The nanobody covered a largely helical surface of its target, a bacterial WbqC family protein. Leucine, valine, alanine and glycine gave this surface a nonpolar character, while acidic residues and arginines on the helices and a neighbouring strand added charge.

Target sequence: MTDRTSAAVAAPAAARAHCVVVSQPMYFPWVGMLEQIRLADTFVFYDDVQFARRSFTKRVQLKTAQGVRWMSVPLRAPGFDDRIDEVEVDDSEGWREQHRAQLAQSCRGAPHLQDALALLDGVLGLPTTSLCELARASMVALADYFGLAAGTAFRDSSRLGVPGAKTVRLLDICRHVGAARYVTGHGASRYLEHARFDEAGIAVEYMDYQLRPYAQGHGAFTPYVSALDLVANCGREGARHIVSGTIGWREMLARQAAAAPAPARAEED

Starting nanobody (VHH) sequence: QLQLVESGGGLVQAGGSMRLSCAASRNIENYLMGWHRQAPGKQRELVAKIFLRFTMYADSVKGRFTISRDNTKNTVYLQMNSLKVEDTAVYYCAASRIATPEKYWGQGTQVTVSS

Folding the sequences together gives this model.
């Protein structure tokens, strides 16, 4: 008797591999950071590493009629060895009102300017002088505005109980949160020991930024300004511009060997 | 679309303690969550709020009340200690997004502090 098995019910698609991003908190960052948040199942703020003076933790670019300008948070004399989570803002300079004015002028006439101002006001109204806390809150507020964070768990490296430093610590953080994928910006390609991640069963992937244009004020499109510009010009519909994917680390290194260096970005390190 | 359900209210003697709970219908990790209260004949007032790791309290409750949350249970708590008759009110859970003025409200739970 020949037995014909009925068509088996197709197995469900494989569960999505757990994706982790580890990134320094950044003050109202550019769209590329929001793309990393969208991809992450766990997003770890790397808040207990040394603060760098050129850090995007404290500053971001805005587009103006006179070109791109910095919007920088003034700091109370940070020590040379201070960790990011130890840096305090300098409220003696009226910088909160200055940043609001800079944003309003940068995005004057934009159809959703009031949304961008509400995001800024909400974050800057938090009862803290910690630079790290303000930067973290700015990223969460932007992600929430665009509906990106519903599936993302936010963690702080300072609260994970994972000791160590540098590349080995990053790997240990990935293990701690149960990552199958580690997504990172381009700067990590200079120091990351990809083979160690492979040996741990963790796929290293780099952002493949699409840099999709949207209507901006002040002339031709500029991709590296604050995501507050995207909010002001596109509102919640701007989420359609937050869609970049990733490439594997072997392909990333091959591209770097064949091409000019990528533009400098705070997403490094 | 976000639904909030308070529980834990009731009658308590002055000097006593009570814990209120607010269960949310979905993940609240990125919301500004708060407790407000409205005593008979008075305007609704903020009692406490929590956003990320930040907490804030009305002066009248500071040191006696503690707001907290458990994101794994989508629940916000208000622990109320050293209760006074003046704490008698309907207590409301509230949620908002940081960029949006609109708030979501629960239906409230009565807390009555007797002398």
């Amino acid at each position: 008797m020949t037995d014909r098995t009925s068509a088996a019910v197709a197995a469900p698609a494989a569960a999505r591999a757990h994706c982790v991003v580890v990134s320094q908190p950044m003050y109202f960052p550019w769209v590329g950071m929001l793309e990393q948040i969208r991809l992450a199942d766990t997003f770890v703020f790397y808040d207990d590493v040394q603060f760098a003076r050129r850090s995007f933790t404290k500053r971001v670019q805005l587009k103006t009629a006179q070109g791109v300008r910095w919007m920088s948070v003034p700091l109370r004399a940070p020590g040379f060895d201070d960790r990011i989570d130890e840096v305090e803002v300098d409220d003696s300079e009226g910088w909160r009102e200055q940043h609001r004015a800079q944003l309003a002028q940068s995005c004057r006439g934009a159809p959703h300017l009031q949304d961008a101002l509400a995001l800024l006001d909400g974050v800057l109204g938090l009862p803290t002088t910690s630079l790290c806390e303000l930067a973290r809150a700015s990223m969460v507020a932007l992600a929430d505005y665009f509906g990106l964070a519903a599936g993302t768990a936010f963690r702080d490296s300072s609260r994970l109980g994972v000791p160590g430093a540098k590349t080995v610590r990053l790997l240990d953080i990935c293990r701690h949160v149960g990552a199958a994928r580690y997504v990172t910006g381009h700067g990590a390609s200079r120091y990351l020991e990809h083979a160690r991640f492979d040996e741990a069963g963790i796929a290293v992937e780099y952002m493949d930024y699409q840099l999709r244009p949207y209507a901006q004020g002040h002339g031709a499109f500029t991709p590296y300004v604050s995501a507050l510009d995207l909010v002001a010009n596109c509102g919640r519909e701007g989420a359609r511009h937050i869609v970049s994917g990733t490439i594997g680390w072997r392909e990333m290194l091959a591209r770097q060997a064949a091409a000019a260096p990528a533009p400098a970005r705070a997403e490094e390190d | 679309q976000l639904q909030l359900v308070e529980s834990g209210g009731g009658l308590v003697q002055a000097g006593g303690s009570m814990r209120l709970s607010c269960a949310a219908s979905r993940n609240i990790e990125n919301y500004l969550m708060g407790w407000h209260r409205q005593a008979p004949g008075k305007q609704r007032e903020l009692v406490a709020k929590i956003f990320l790791r930040f907490t804030m309290y009305a002066d009248s409750v500071k040191g006696r009340f503690t707001i907290s949350r458990d994101n794994t249970k989508n629940t916000v708590y208000l622990q109320m200690n050293s209760l006074k008759v003046e704490d008698t009110a309907v207590y409301y859970c509230a949620a908002s997004r940081i960029a949006t003025p609109e708030k979501y409200w629960g239906q409230g739970t009565q807390v009555t502090v007797s002398s």

All structures and binding changes described here came from computer predictions, and none was measured experimentally. Each variant was made from the best design so far, the incumbent, and compared with it. Residues are numbered sequentially along each chain, not by an antibody scheme.

## Variant 1: N30Y

In the starting design, the binder's N30 in CDR1 lay against target residues V140 and D144. Replacing it with tyrosine left computed binding about the same, and the starting design remained the incumbent.

The tyrosine kept both contacts, reached the target's A149 and F154, and formed a hydrogen bond to the backbone of T152. The cost of burying a large side chain with a polar tip may have offset these gains.

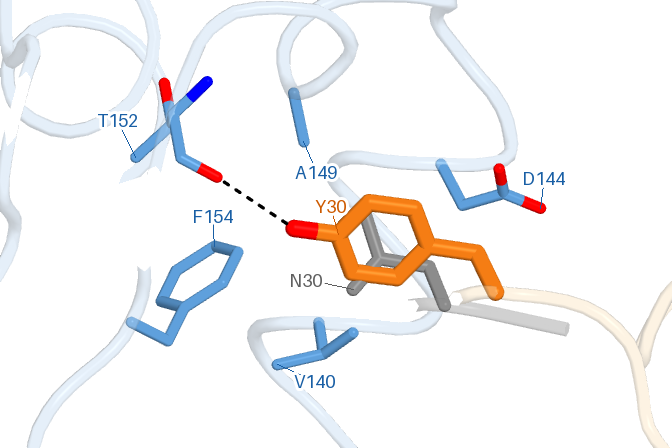
N30Y near target V140, D144, A149, T152 and F154, with the old side chain in gray, the new one in orange and the target's residues in blue. Each close-up shows one of several predicted models, with close polar atoms joined by dashes; only those that persist from model to model count as bonds in the text.

## Variant 2: R97K

The binder's R97 in CDR3, which rested against the target's D144 and formed a salt bridge with it, was changed to lysine. This variant was predicted to bind more weakly and was set aside.

The lysine could not be placed reliably in the modelled complex, so no new contacts could be read. Because the positive charge was preserved, the result suggested that arginine's longer reach or its flat, hydrogen-bonding guanidinium group mattered.

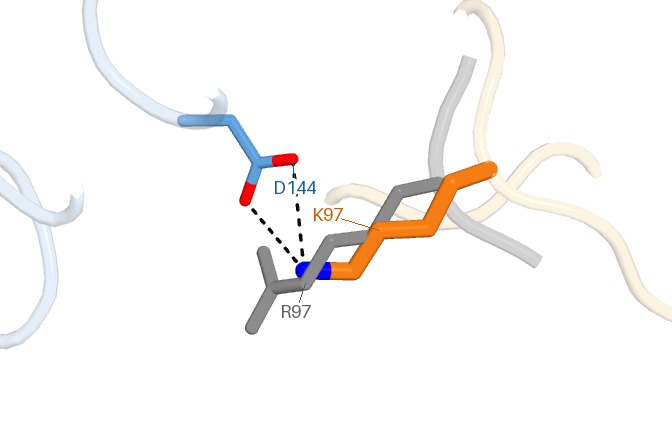
R97K beside the target's D144.

## Variant 3: N30L

Leucine replaced the binder's N30, the neighbour of target V140 and D144. Computed binding went up sharply, and this variant became the incumbent.

L30 touched the target's D144 and F154, while elsewhere the binder's F54 lost contact with target E133. Leucine is close to asparagine in size but has no polar amide to strip of water. Since tyrosine had also reached F154 without benefit, the site appeared to favor a compact, fully nonpolar side chain.

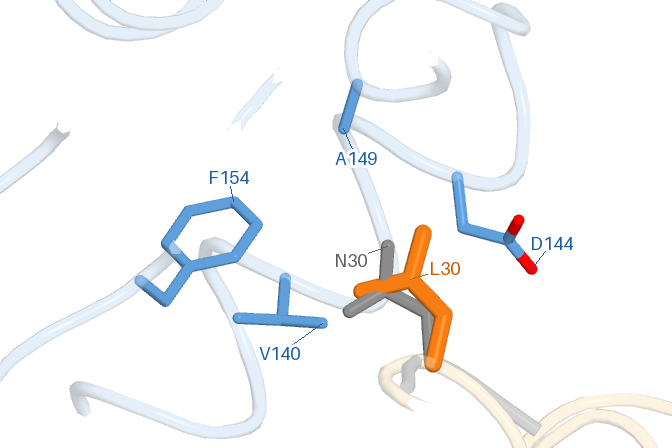
N30L with target residues V140, D144, A149 and F154.

## Variant 4: F51M

In the incumbent, the binder's F51 in CDR2 sat against the target's A137. A change to methionine was predicted to impair binding, so phenylalanine stayed.

M51 found no lasting contact with the target. The binder's E29 met target A153 and its R53 formed a hydrogen bond to target S158, but these did not compensate. A rigid, broad ring probably covered the small alanine better than a flexible chain could.

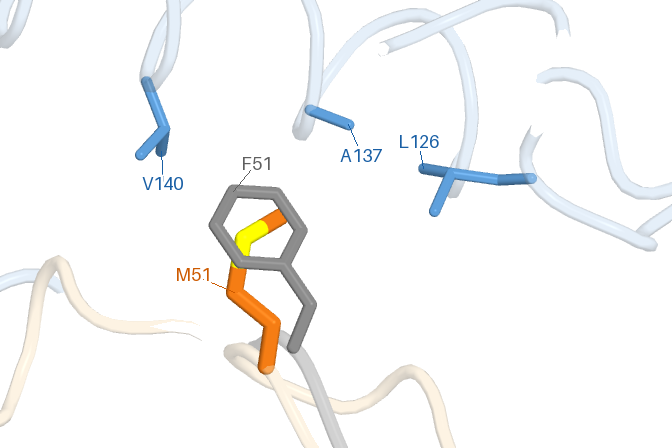
F51M shown with the target's L126, A137 and V140.

## Variant 5: L30R/I98L

This variant put arginine in place of the binder's L30, which touched target D144 and F154, and leucine in place of I98 in CDR3, which touched target G122 and A141. It was predicted to bind far more weakly, and neither mutation was kept.

R30 lay against the target's V140 and F154, with a salt bridge to D144 and a hydrogen bond to the backbone of A149. L98 retained target G122 but lost A141. Elsewhere, binder F51 reached target L126, and binder R53 formed a salt bridge with target E133. Partial burial of a charge at position 30 or a poorer fit at 98 could have been responsible, but the pair did not separate these effects.

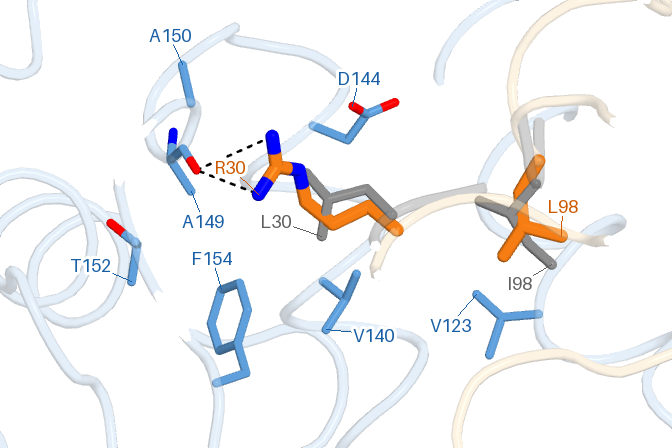
The L30R/I98L variant, with target residues including V123, V140, D144, A149 and F154.

## Variant 6: I98F

The binder's I98, lying over target G122 and A141, was mutated to phenylalanine. There was little change in computed binding, and the incumbent kept its isoleucine.

The ring covered the same target residues. New contacts also appeared between the binder's F51, F54 and A99 and the target's L126, E133 and D115, respectively. The small glycine and alanine apparently left room for a larger hydrophobic group without rewarding it.

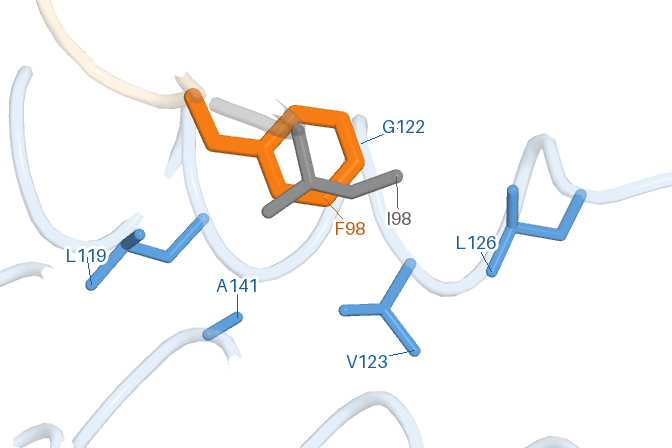
I98F among target residues L119, G122, V123, L126 and A141.

## Variant 7: L52V

In CDR2, the binder's L52 leaned on the target's R136 and V140. When it was shortened to valine, computed binding went down steeply, and the mutation was dropped.

The prediction gave no dependable placement for V52. Valine is a carbon smaller and branches next to the backbone, so one plausible reading was that it could not span the gap that leucine filled.

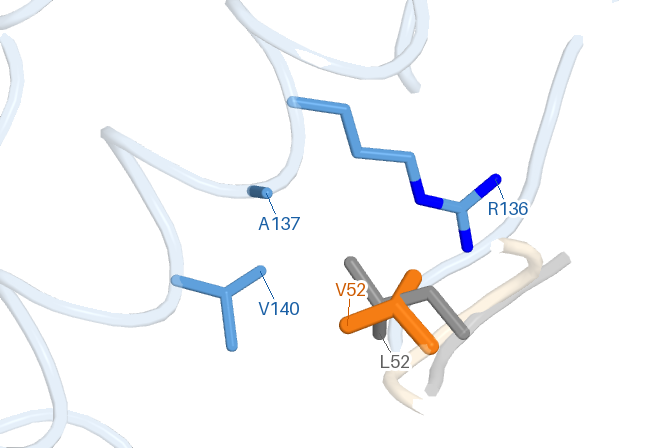
L52V next to the target's R136, A137 and V140.

## Variant 8: L52I

Isoleucine, an isomer of leucine, was placed at binder position 52, where L52 met target R136 and V140. The variant was predicted to bind more weakly than the incumbent, which stayed in place.

I52 touched the same residues, and the binder's E29 gained a contact with target A153, so the contacts alone did not explain the loss. Together with the valine result, it suggested that branching next to the backbone suited this position poorly.

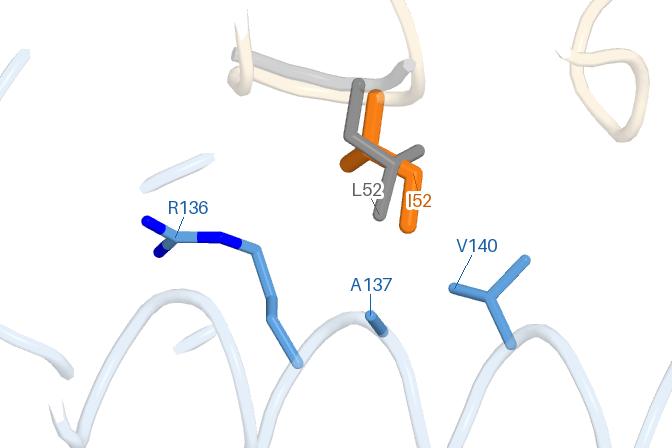
L52I with target residues R136, A137 and V140.

## Variant 9: R53Q

The binder's R53 in CDR2 had mixed surroundings: it formed a salt bridge with target D156 and rested on R159, but its charge lay near the like charges of target R136 and R159. Substituting neutral glutamine was predicted to impair binding, and the change was not carried forward.

Q53 formed a hydrogen bond to the target's R136 but gave up D156 and R159. Binder F51 and F54 picked up target L126 and E133, respectively. Relief from repulsion was apparently too little to make up for the lost contacts.

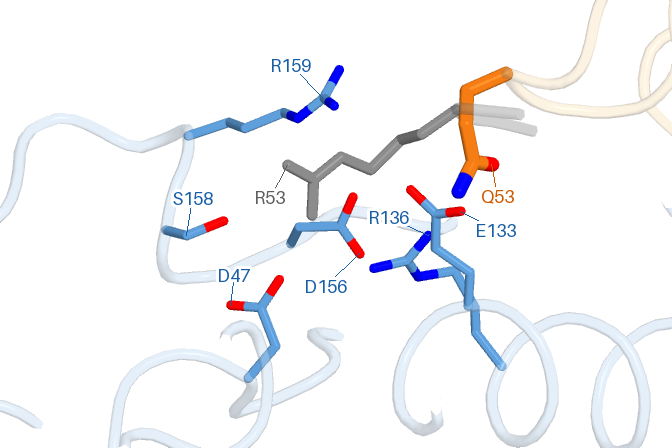
R53Q amid target residues including E133, R136, D156 and R159.

## Variant 10: R53L

The same binder arginine, paired with target D156 and lying along R159, was next changed to leucine. Computed binding held roughly level, leaving the incumbent unchanged.

L53 touched both D156 and R159, and the binder's F51 gained target V140. The salt bridge therefore seemed dispensable, provided that an uncharged replacement still lay against this patch, as glutamine had not.

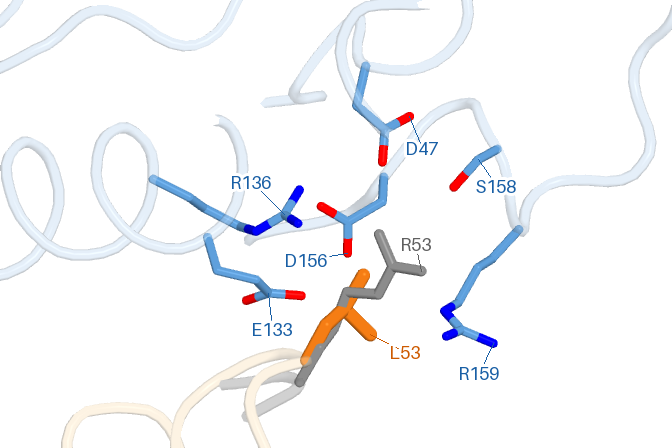
R53L and nearby target residues, including R136, D156, S158 and R159.

## Variant 11: R53Y/T100F

Tyrosine replaced the binder's R53 beside target D156 and R159, and phenylalanine replaced T100 in CDR3. That threonine had formed a hydrogen bond to target R236 in the starting design but had no stable partner in the incumbent. Together the mutations were predicted to improve binding greatly, and both joined N30L in a new incumbent.

Y53 lay against the target's R159, and F100 against D144 and R236. The nanobody also shifted on the surface: its L32 met target L126, its F51 gained target V140, and its F54 traded target L126 for E133. Aromatic rings often sit favorably against arginine, which may have helped at both sites, but neither mutation could be credited alone.

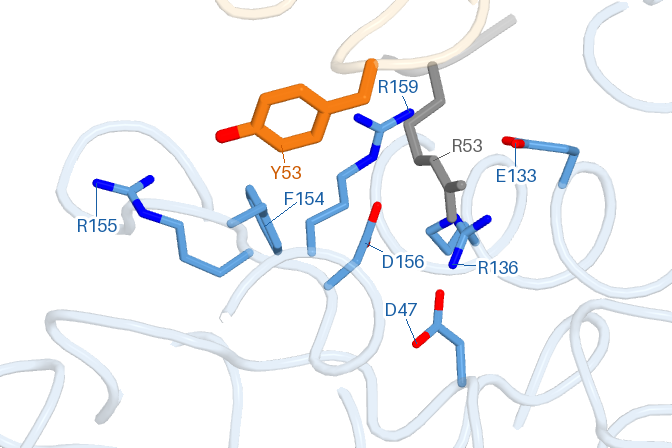
R53Y, from the R53Y/T100F pair, with target residues including R136, D156 and R159.

## Variant 12: M56Y

The binder's M56 in CDR2 touched P127 in a target loop. With tyrosine there, the nanobody was predicted to bind more tightly, and it took over as the incumbent.

Y56 kept the contact with P127, and the binder's F54 now reached that proline too. Proline rings tend to stack well on aromatic faces, a likely reason for the advantage over methionine.

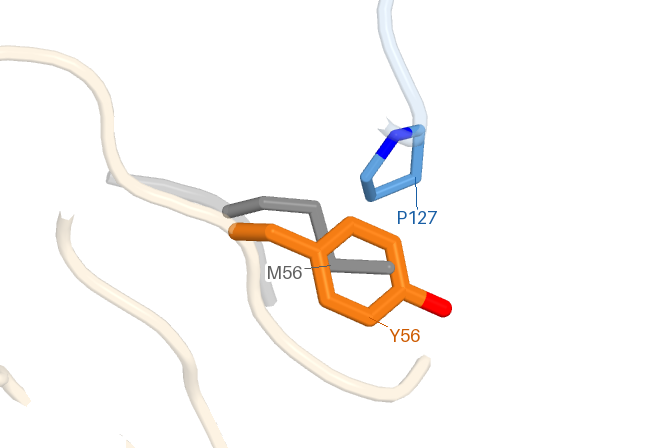
M56Y beside the target's P127.

## Variant 13: L30R

The binder's L30, by now in contact with target D144 and A149, was changed to arginine with no accompanying mutation. Computed binding went down, and leucine was retained.

R30 touched the target's A149 and F154 and formed a hydrogen bond to the A149 backbone, but made no salt bridge with D144. That hydrogen bond probably did not repay the cost of drawing a charged group out of water. Arginine may thus have contributed to the L30R/I98L result as well, although that variant had a different background.

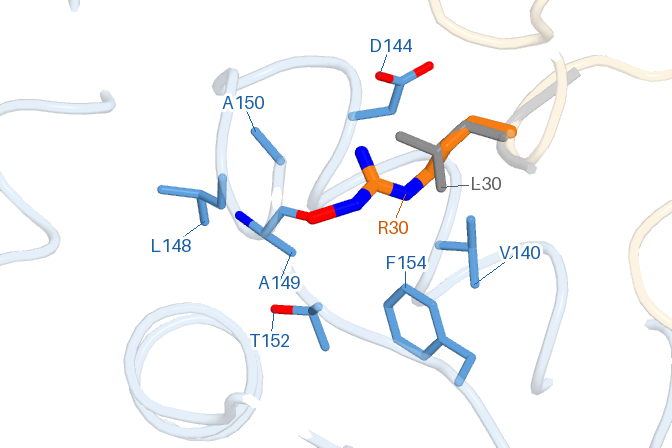
L30R near target residues including V140, D144, A149 and F154.

## Variant 14: L32F/F100L

The binder's L32 in CDR1, which touched target L126, became phenylalanine, while its F100, which lay on target D144 and R236, became leucine. A large fall in computed binding followed, and both mutations were discarded.

F32 still met L126, whereas L100 only grazed R236. The adjacent binder residue A99 lost its contacts with target D144 and Y145 and its backbone hydrogen bond to R236, touching L119 instead. Binder F54 regained target L126. The losses clustered around position 100, suggesting that its ring had helped seat CDR3, although an effect of L32F could not be excluded.

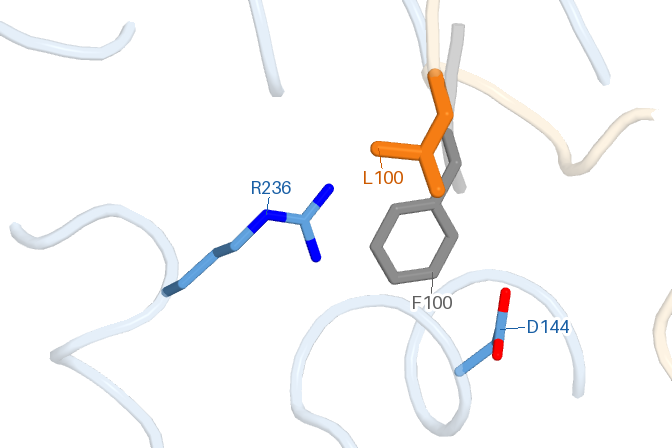
F100L, from the L32F/F100L pair, with the target's D144 and R236.

## Variant 15: F51P

Proline was introduced at the binder's F51, whose ring covered target A137 and V140. The mutation was predicted to impair binding and was not adopted.

P51 touched the target's L126 instead. Binder E29 gained a salt bridge with target R155, and binder L52 and F54 reached target R136 and L126, respectively. As with methionine, losing the ring's contact with the helix was the likely cause, and proline may also have constrained the backbone.

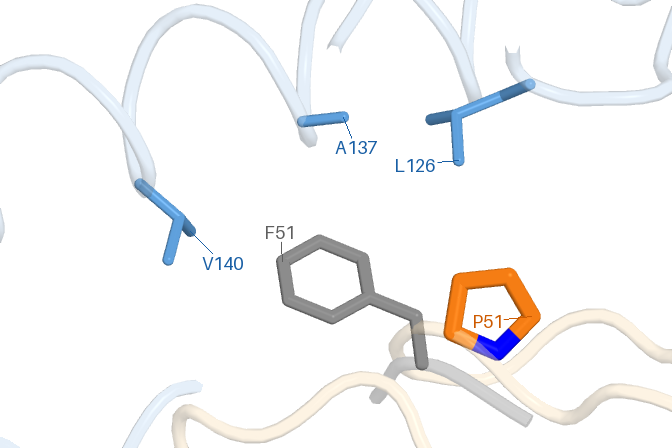
F51P with target residues L126, A137 and V140.

## The final design and what the predictions favored

The best design overall carried N30L/R53Y/M56Y/T100F. It was predicted to bind far more tightly than the starting nanobody, and its interface was modelled with confidence.

Final sequence: QLQLVESGGGLVQAGGSMRLSCAASRNIELYLMGWHRQAPGKQRELVAKIFLYFTYYADSVKGRFTISRDNTKNTVYLQMNSLKVEDTAVYYCAASRIAFPEKYWGQGTQVTVSS

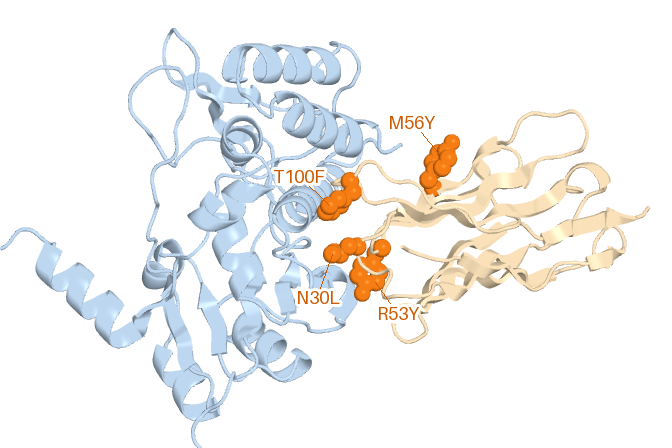
The whole final complex, with the target in pale blue, the binder in pale orange and the side chains that differ from the start as orange spheres.

The predictions favored a binder that covered the target's nonpolar surface with hydrophobic side chains of particular shapes. These were phenylalanine at 51 over target A137 and V140, leucine at 52 against V140, and a compact leucine at 30 near target D144 and A149. Position 98, over target G122 and A141, accepted isoleucine or phenylalanine, and position 56 did better with tyrosine than methionine against target P127.

Around the target's charged residues, the predictions favored arginine at binder position 97 for the salt bridge to D144. They also favored aromatic rings at 53 and 100 against target R159 and R236, a benefit seen only as a pair, with the backbone of binder A99 hydrogen-bonded to R236.

The changes to avoid, by these predictions, were arginine at 30, methionine or proline at 51, valine or isoleucine at 52, glutamine at 53, lysine at 97, and the L30R/I98L and L32F/F100L pairs. On this surface, an added hydrogen bond or salt bridge was a poorer guide to computed binding than the fit of a nonpolar or aromatic side chain.